# Recognition of a RelE/ParE Toxin by an Antibody Fv

A surface that mixes aliphatic and charged side chains poses a chemical problem: a partner must cover the nonpolar carbon while compensating any charge it strips of water. This largely helical site on a bacterial RelE/ParE family toxin, from a type II toxin-antitoxin system, presented such a mixture.

Target sequence: MRVFKTRTFQRWAAKSGVTDAMLRDVIAQMERGLIDVDLGGHLYKQRVALPGRGKSGSTRTIIATRFVDVLFFLYGFEKNDRDNISAKELALYRRLAHELLDMNDMQIVAALGKQILTEVSR

Starting Fv: VH: QVQLVQSGAEVKKPGASVKVSCKASGYTFTLYEIHWVRQAPGQGLEWMGYIDPEDGGTNYHQNFKDRVTMTRDTSISTAYMELSRLRSDDTAVYYCARLLAILFYPLGFDPWGQGTTVTVSS VL: DIVMSQSPSSLSASVGDRVTITCKSSQSLLQSRYRSNSLAWYQQKPGKSPKLLIYWADSRQSGVPDRFSGSGSGTDFTLTISSLQPEDFATYYCQQDYSGVTFGQGTKLEIK

This is the structural model for those sequences.
């Protein structure tokens, strides 16, 4: 399964100390069926544990996937900064998920080349 | 198959109005803007404006803003363009086109409708 | 409006030729956040709808033959057909969507 980050997510991850290794751990958990929150519309909210921090200091990520061939990290936030995403934000992420999950291989290659997306290596 | 199918040719007298329909199929209608572009005989492409099918929001080019109305009916996945106070120089082929985008970054128009010939003559 | 100027307005060429068409914008089309240009290229045959060839200045649309390529950044863009085929005789348009939407005036490619 190929895994991508949006440009917005990559900037947030860099500022928050969330590494690709931490994201690979989240992916491995999801591939085993360990889903924290199913938001509907192929969206999931998953915790990312930060090294040396307590459980309550972990971050949250919004993920789009059908668990077939692709997975997209869309958004990240710390639990202390907010409890959840708004209904308006959720509608936006559902629209983005549908768009991203419908991309073909040529569109993915183009998005990577323009750094609109970056890939998490396995 | 993604396609846009437009209503048939129209012949109008100066001063009348014309309403062209554009029915979408093969994709989620509300995810992408519908743009309208016309082409006078032997001339280039002239952008008229767009509608966002999700909320009905529109943006019209200055040359048309006092004569054009764009609407949609999401229950039948159809967009409409109405041009009023027709003049002989409004004789053209009128196209609808879907604007593709990734993360709100436009790619371009794909597909286009087959075109609707509007002839304005006295 | 951003003005899009194509050159040449018309062009005669033979099958097998390499053809270039240029497009200049009155202001930069580069989206600095993600290093993509808001420029597309279309092909239109007589009596037919335009067909998307290239988006983001240099990205080929699905189903478009690899003899078509786009290049350029900022204000200067080029569409290249590396080996002209009989089906490539058409009119070509560039289009910006950086601010509003405007098309170039078109370049008619004819058989020599």
């Amino acid at each position: 399964m190929r895994v991508f980050k949006t440009r917005t997510f990559q900037r947030w991850a860099a500022k928050s100390g969330v590494t690709d290794a931490m994201l690979r751990d989240v992916i491995a958990q999801m591939e085993r069926g360990l889903i924290d929150v199913d938001l509907g519309g192929h969206l999931y909210k998953q915790r990312v544990a930060l090294p040396g921090r307590g459980k309550s200091g972990s971050t949250r990520t919004i993920i789009a996937t059908r668990f077939v061939d692709v997975l997209f990290f869309l958004y990240g936030f710390e639990k202390n900064d907010r409890d959840n995403i708004s209904a308006k934000e959720l509608a936006l992420y559902r629209r983005l998920a549908h768009e991203l999950l419908d991309m073909n291989d040529m569109q993915i290659v183009a998005a990577l080349g323009k750094q609109i997306l970056t890939e998490v290596s396995r | 198959q993604v396609q846009l199918v437009q209503s048939g040719a129209e012949v109008k007298k100066p001063g009348a109005s014309v309403k062209v329909s554009c029915k979408a199929s093969g994709y989620t209608f509300t995810l992408y803007e519908i743009h309208w572009v016309r082409q006078a005989p032997g001339q280039g492409l002239e952008w008229m404006g767009y509608i966002d099918p999700e909320d009905g929001g529109t943006n019209y080019h200055q040359n048309f803003k006092d004569r054009v109305t764009m609407t949609r009916d999401t229950s039948i996945s159809t967009a409409y363009m109405e041009l009023s106070r027709l003049r002989s120089d409004d004789t053209a082929v009128y196209y609808c086109a879907r604007l593709l985008a990734i993360l709100f970054y436009p790619l371009g128009f794909d597909p286009w409708g087959q075109g609707t010939t509007v002839t304005v003559s006295s | 409006d951003i003005v899009m100027s194509q050159s040449p307005s018309s062009l005669s060429a033979s099958v097998g030729d390499r053809v270039t068409i240029t497009c200049k914008s009155s202001q930069s089309l580069l989206q600095s956040r993600y290093r993509s240009n808001s420029l597309a290229w279309y092909q239109q045959k007589p009596g037919k709808s335009p067909k998307l060839l290239i988006y983001w200045a240099d990205s080929r649309q699905s189903g478009v033959p690899d003899r078509f390529s786009g290049s350029g950044s900022g204000t200067d863009f080029t569409l290249t057909i590396s080996s002209l085929q009989p089906e490539d005789f058409a009119t070509y348009y560039c289009q910006q969507d950086y601010s509003g939407v405007t098309f170039g005036q078109g370049t008619k490619l004819e058989i020599k």

All structures and changes in binding were computed, and none was measured at the bench. Numbering runs sequentially along each chain; antibody residues carry VH or VL, and unprefixed residues belong to the toxin. Each mutant was made from, and compared with, the best design so far, called the template.

## VH L31V

VH L31, in CDR-H1, lay against R95 and H98 and made a backbone hydrogen bond with R95. With valine in its place, predicted binding was greatly enhanced, and the mutant became the template.

Valine kept the hydrogen bond and the H98 contact but no longer packed against R95. Meanwhile VH T28 reached H98, VH Y32 hydrogen-bonded to D102 and VH F104 met R95, although VH E54 lost its salt bridge to R95. The shorter side chain probably let its neighbours settle against the helix.

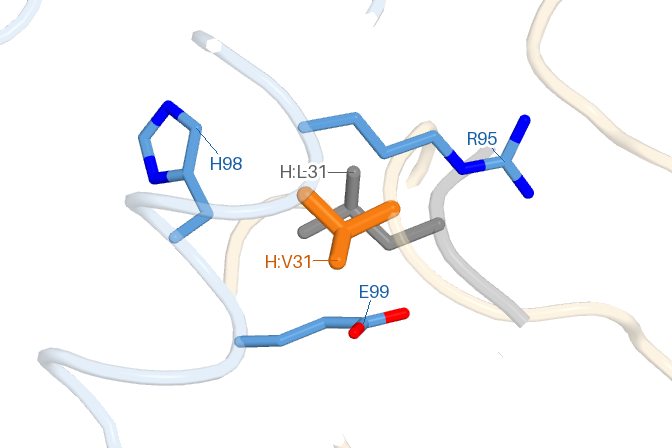
VH L31V beside R95, H98 and E99, with the old side chain gray, the new one orange and toxin residues blue. Here and below, any dashes link polar atoms that lie close in one sampled model; the text goes by what most predictions agree on, which may be fewer bonds.

## VL Y55R

The framework residue VL Y55 rested on A110. Introducing arginine sharply decreased predicted affinity, and the tyrosine stayed. No reliable bound arrangement emerged, but a charged group plausibly made a poor cover for alanine's methyl group.

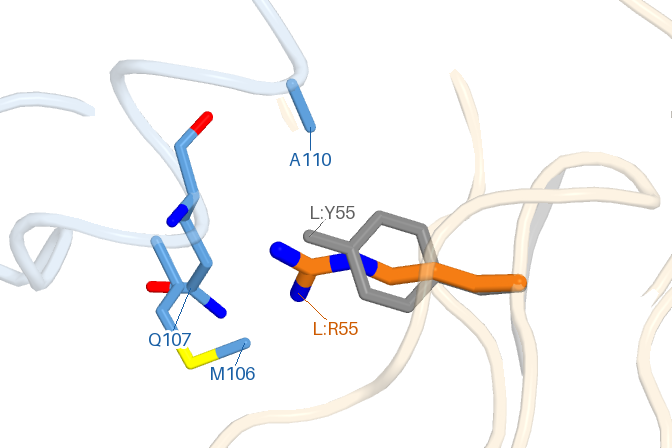
VL Y55R superimposed on the template's pose, near M106, Q107 and A110.

## VL R33E

VL R33, in CDR-L1, made a backbone hydrogen bond with R7. Carrying glutamate there, the Fv formed a modelled interaction that roughly matched the template's, and the substitution was set aside. The bond survived and a salt bridge to R11 appeared, its benefit perhaps offset by desolvation.

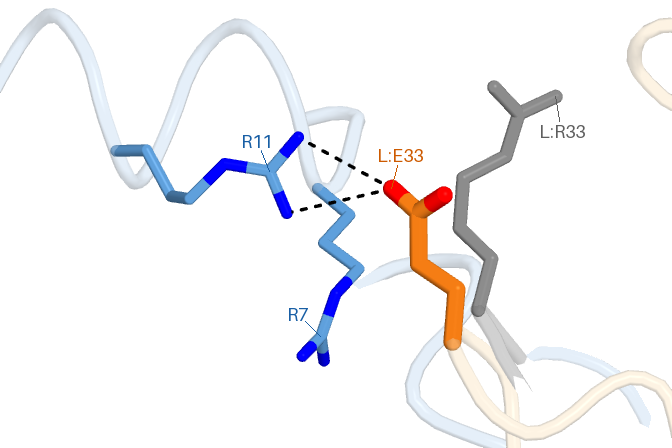
VL R33E with R7 and R11.

## VH A101N

VH A101, in CDR-H3, only grazed E99. In the presence of asparagine, computed binding appeared unaffected, so the template stood. The new side chain remained equally peripheral. VH E54 regained its bridge to R95 while VH F104 lost contacts with R95 and E99, changes that may have cancelled.

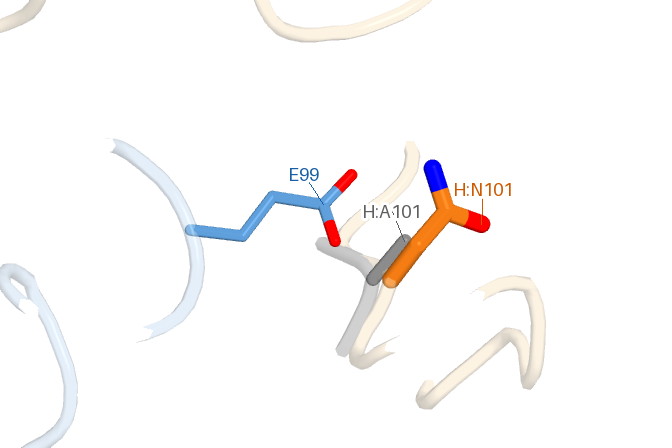
VH A101N beside E99.

## VH E54I

VH E54, in CDR-H2, had only marginal contact with R95 in this template. Introducing isoleucine left predicted affinity essentially unchanged, and glutamate was retained. Isoleucine likewise skirted R95, while VH F104 lost its packing against E99. The acid at this position seemed dispensable.

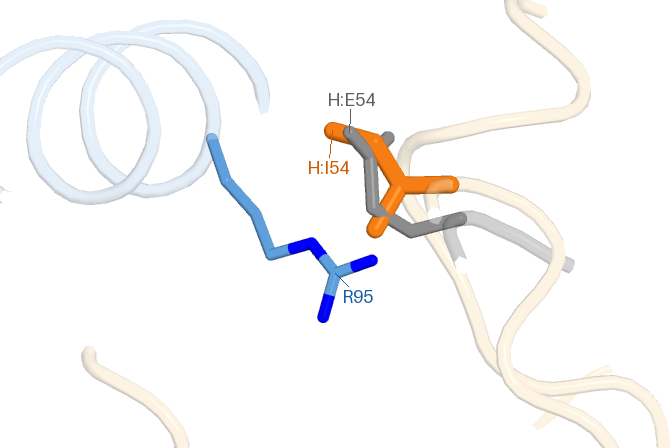
VH E54I beside R95.

## VH F104H

VH F104, in CDR-H3, lay across L92, R95, L96 and E99, with a backbone hydrogen bond to E99. Carrying histidine, the Fv formed a stronger modelled interaction and became the template.

Histidine preserved that bond and the contacts with both leucines but no longer pressed on the charged residues. The VH E54 bridge to R95 returned, and VH L103 lost contact with I116. A smaller, more polar ring may have better suited this border between hydrocarbon and charge.

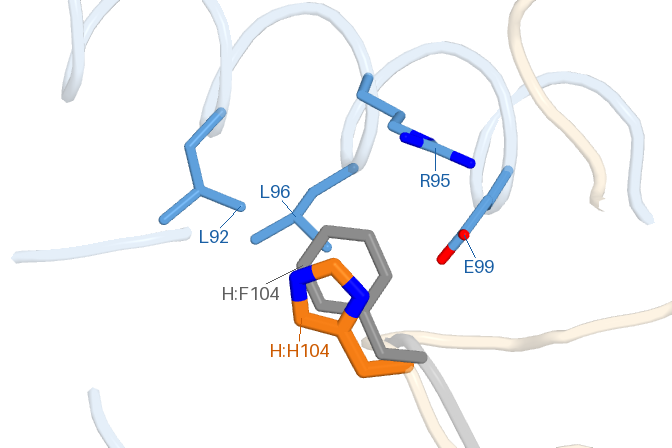
VH F104H among L92, R95, L96 and E99.

## VH V31L

This substitution restored leucine where VH V31 touched H98 and made a backbone hydrogen bond with R95. In its presence, predicted binding was greatly diminished, so valine stayed. Leucine again packed against R95, and VL Y34 lost contact with R7. The result reinforced the inference that extra bulk here disturbed the seating of the Fv.

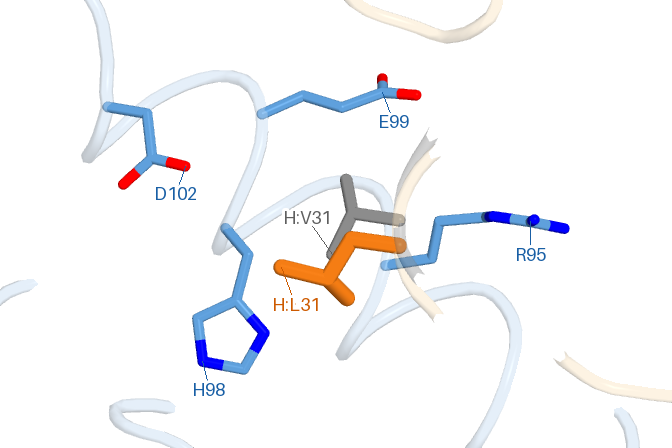
VH V31L with R95, H98, E99 and D102.

## VL S36V

VL S36, in CDR-L1, leaned on K114. Introducing valine left computed affinity about the same, and the template was kept. Valine made the same contact, suggesting that the serine hydroxyl contributed little.

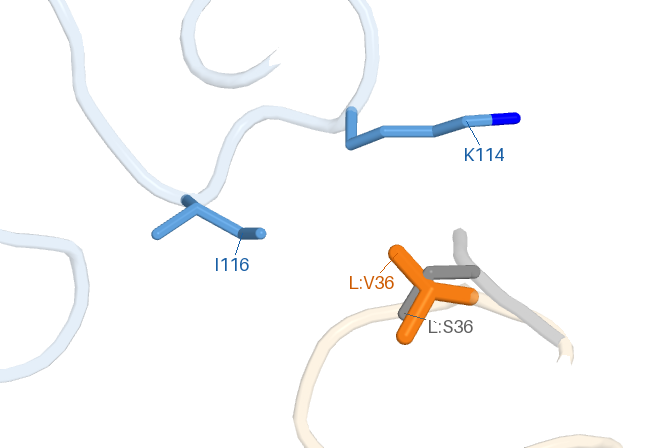
VL S36V near K114 and I116.

## VH L103S

VH L103, in CDR-H3, nestled among T6, L96 and L100 and made a backbone hydrogen bond with E99. Carrying serine, the Fv formed a weaker predicted interaction than the template, which kept its leucine.

Only the backbone bond survived at this position. VH H104 also lost L92 and VH E54 its salt bridge, although VH I102 gained Q107 and VH Y105 gained I116. Serine was probably too small and polar to cover the hydrophobic patch.

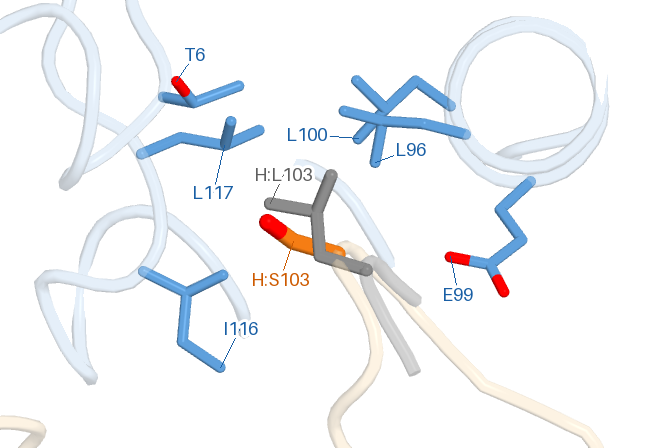
VH L103S with surrounding residues including T6, L96, E99 and L100.

## VH I102W

VH I102, also in CDR-H3, sat against M103. With tryptophan there, predicted binding fell steeply, and the mutant was dropped. The complex could not be modelled with confidence; the indole may have been too large for the space beside the methionine.

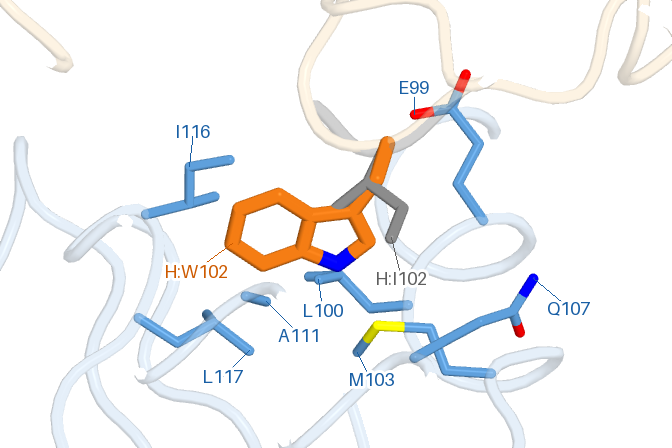
VH I102W superimposed on the template's pose, among residues including L100, M103, Q107 and I116.

## VH Y32R + VL S36D + VL Q61I

VH Y32 packed against E99 and hydrogen-bonded to D102, VL S36 touched K114, and VL Q61 in CDR-L2 brushed M106. Introducing arginine, aspartate and isoleucine, respectively, greatly decreased predicted affinity, and none was retained. No dependable pose remained. Loss of the tyrosine's contacts was a plausible cause, but the three effects could not be separated.

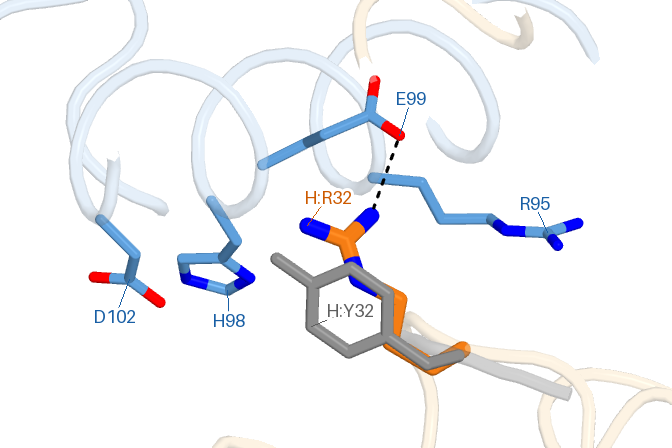
VH Y32R with R95, H98, E99 and D102.

## VL R33D

Aspartate replaced VL R33, the backbone hydrogen-bond partner of R7. The mutant formed a modelled interaction comparable to the template's and was not adopted. Packing and a salt bridge with R7 replaced the hydrogen bond, while VL Y34 lost R7 and I116 and VH Y105 picked up I116. As with glutamate, a new ion pair here apparently brought no net gain.

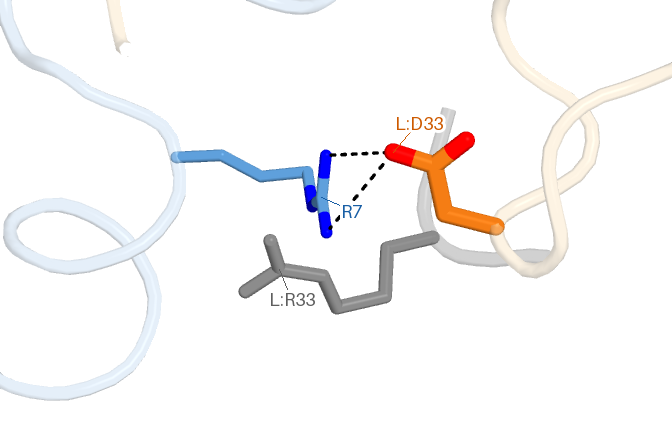
VL R33D beside R7.

## VH V31Q + VH A101H + VL W56Y

VH V31 engaged R95 and H98, VH A101 scarcely reached E99, and VL W56 in CDR-L2 spanned A110, K114 and I116. In the presence of all three substitutions, computed binding was severely diminished, and the template stood.

The Fv could not be placed reliably. Glutamine might have crowded the helix, as leucine seemed to, or tyrosine might have covered less surface than tryptophan, but none of these substitutions was tested alone.

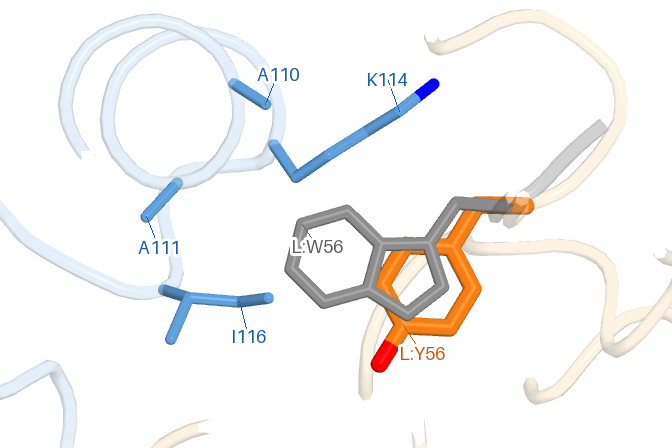
VL W56Y superimposed on the template's pose, with A110, A111, K114 and I116.

## VL Y34A

VL Y34, in CDR-L1, contacted R7 and I116. Introducing alanine left predicted affinity essentially unchanged, and the template remained as it was. Alanine lost R7 but still touched I116, which VH Y105 now also reached, possibly compensating for the missing ring.

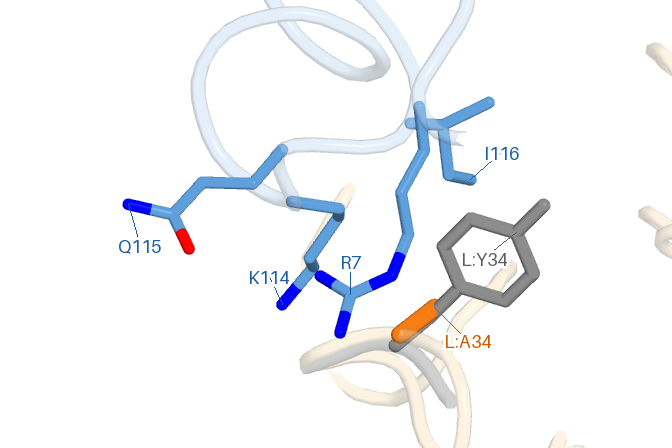
VL Y34A with R7, K114, Q115 and I116.

## VH H104Q + VL Y34A + VL S36V

VH H104 touched L92 and L96 and made a backbone hydrogen bond with E99; VL Y34 met R7 and I116, and VL S36 met K114. Carrying all three substitutions, the Fv formed a stronger predicted interaction and became the template.

Glutamine gave up L92, kept L96 and the backbone bond, and added a side-chain hydrogen bond to E99. VL A34 hardly reached I116, VL V36 stayed on K114, and VH I102 and VH Y105 gained Q107 and I116, respectively. Both VL substitutions had been neutral alone, which hinted at a role for glutamine, but a joint effect remained possible.

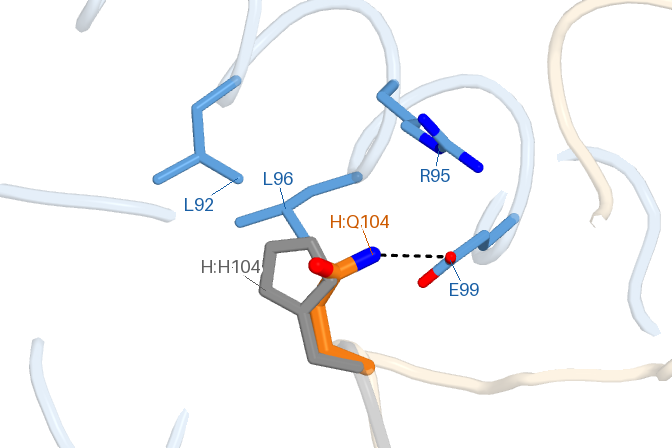
VH H104Q among L92, R95, L96 and E99.

## VL S62D

VL S62, in CDR-L2, hydrogen-bonded to N104. With aspartate present, computed binding appeared unaffected, and serine was retained. Packing against M106 replaced the hydrogen bond, apparently an even exchange.

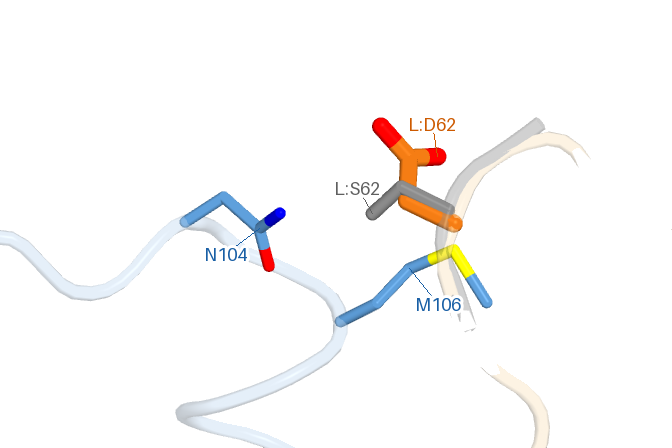
VL S62D with N104 and M106.

## What the site asked of a binder

The best design carried VH L31V + VH F104Q + VL Y34A + VL S36V. Its interface was confidently modelled, and its predicted binding far exceeded that of the starting Fv.

Final Fv: VH: QVQLVQSGAEVKKPGASVKVSCKASGYTFTVYEIHWVRQAPGQGLEWMGYIDPEDGGTNYHQNFKDRVTMTRDTSISTAYMELSRLRSDDTAVYYCARLLAILQYPLGFDPWGQGTTVTVSS VL: DIVMSQSPSSLSASVGDRVTITCKSSQSLLQSRARVNSLAWYQQKPGKSPKLLIYWADSRQSGVPDRFSGSGSGTDFTLTISSLQPEDFATYYCQQDYSGVTFGQGTKLEIK

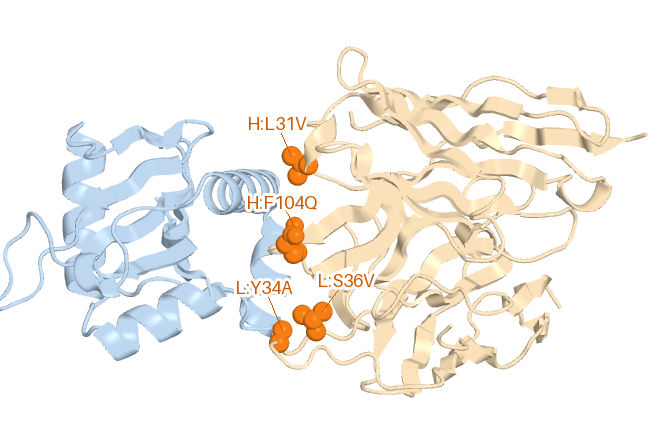
The final complex, with the toxin pale blue, the Fv pale orange and side chains that differ from the start as orange spheres.

The predictions favored an aliphatic centre in CDR-H3, with VH L103 on T6, L96 and L100 and VH I102 on M103. Beside it, they preferred polar histidine or glutamine at VH 104, near E99, and compact valine at VH 31, against H98. The favored design also kept VH Y32 bonded to D102, aromatic VL Y55 and VL W56 over A110, and salt bridges from VH D52 to R95 and VL D58 to K114, although of these only VL Y55 was probed alone.

The predictions disfavored leucine at VH 31, a bulky ring at VH 102, a small polar residue at VH 103 and arginine at VL 55. They were largely indifferent to single substitutions at VH 54, VH 101, VL 62 and the tested CDR-L1 positions, even when a salt bridge was added. Overall, they favored a close fit over the nonpolar patch, with polar partners along its charged border.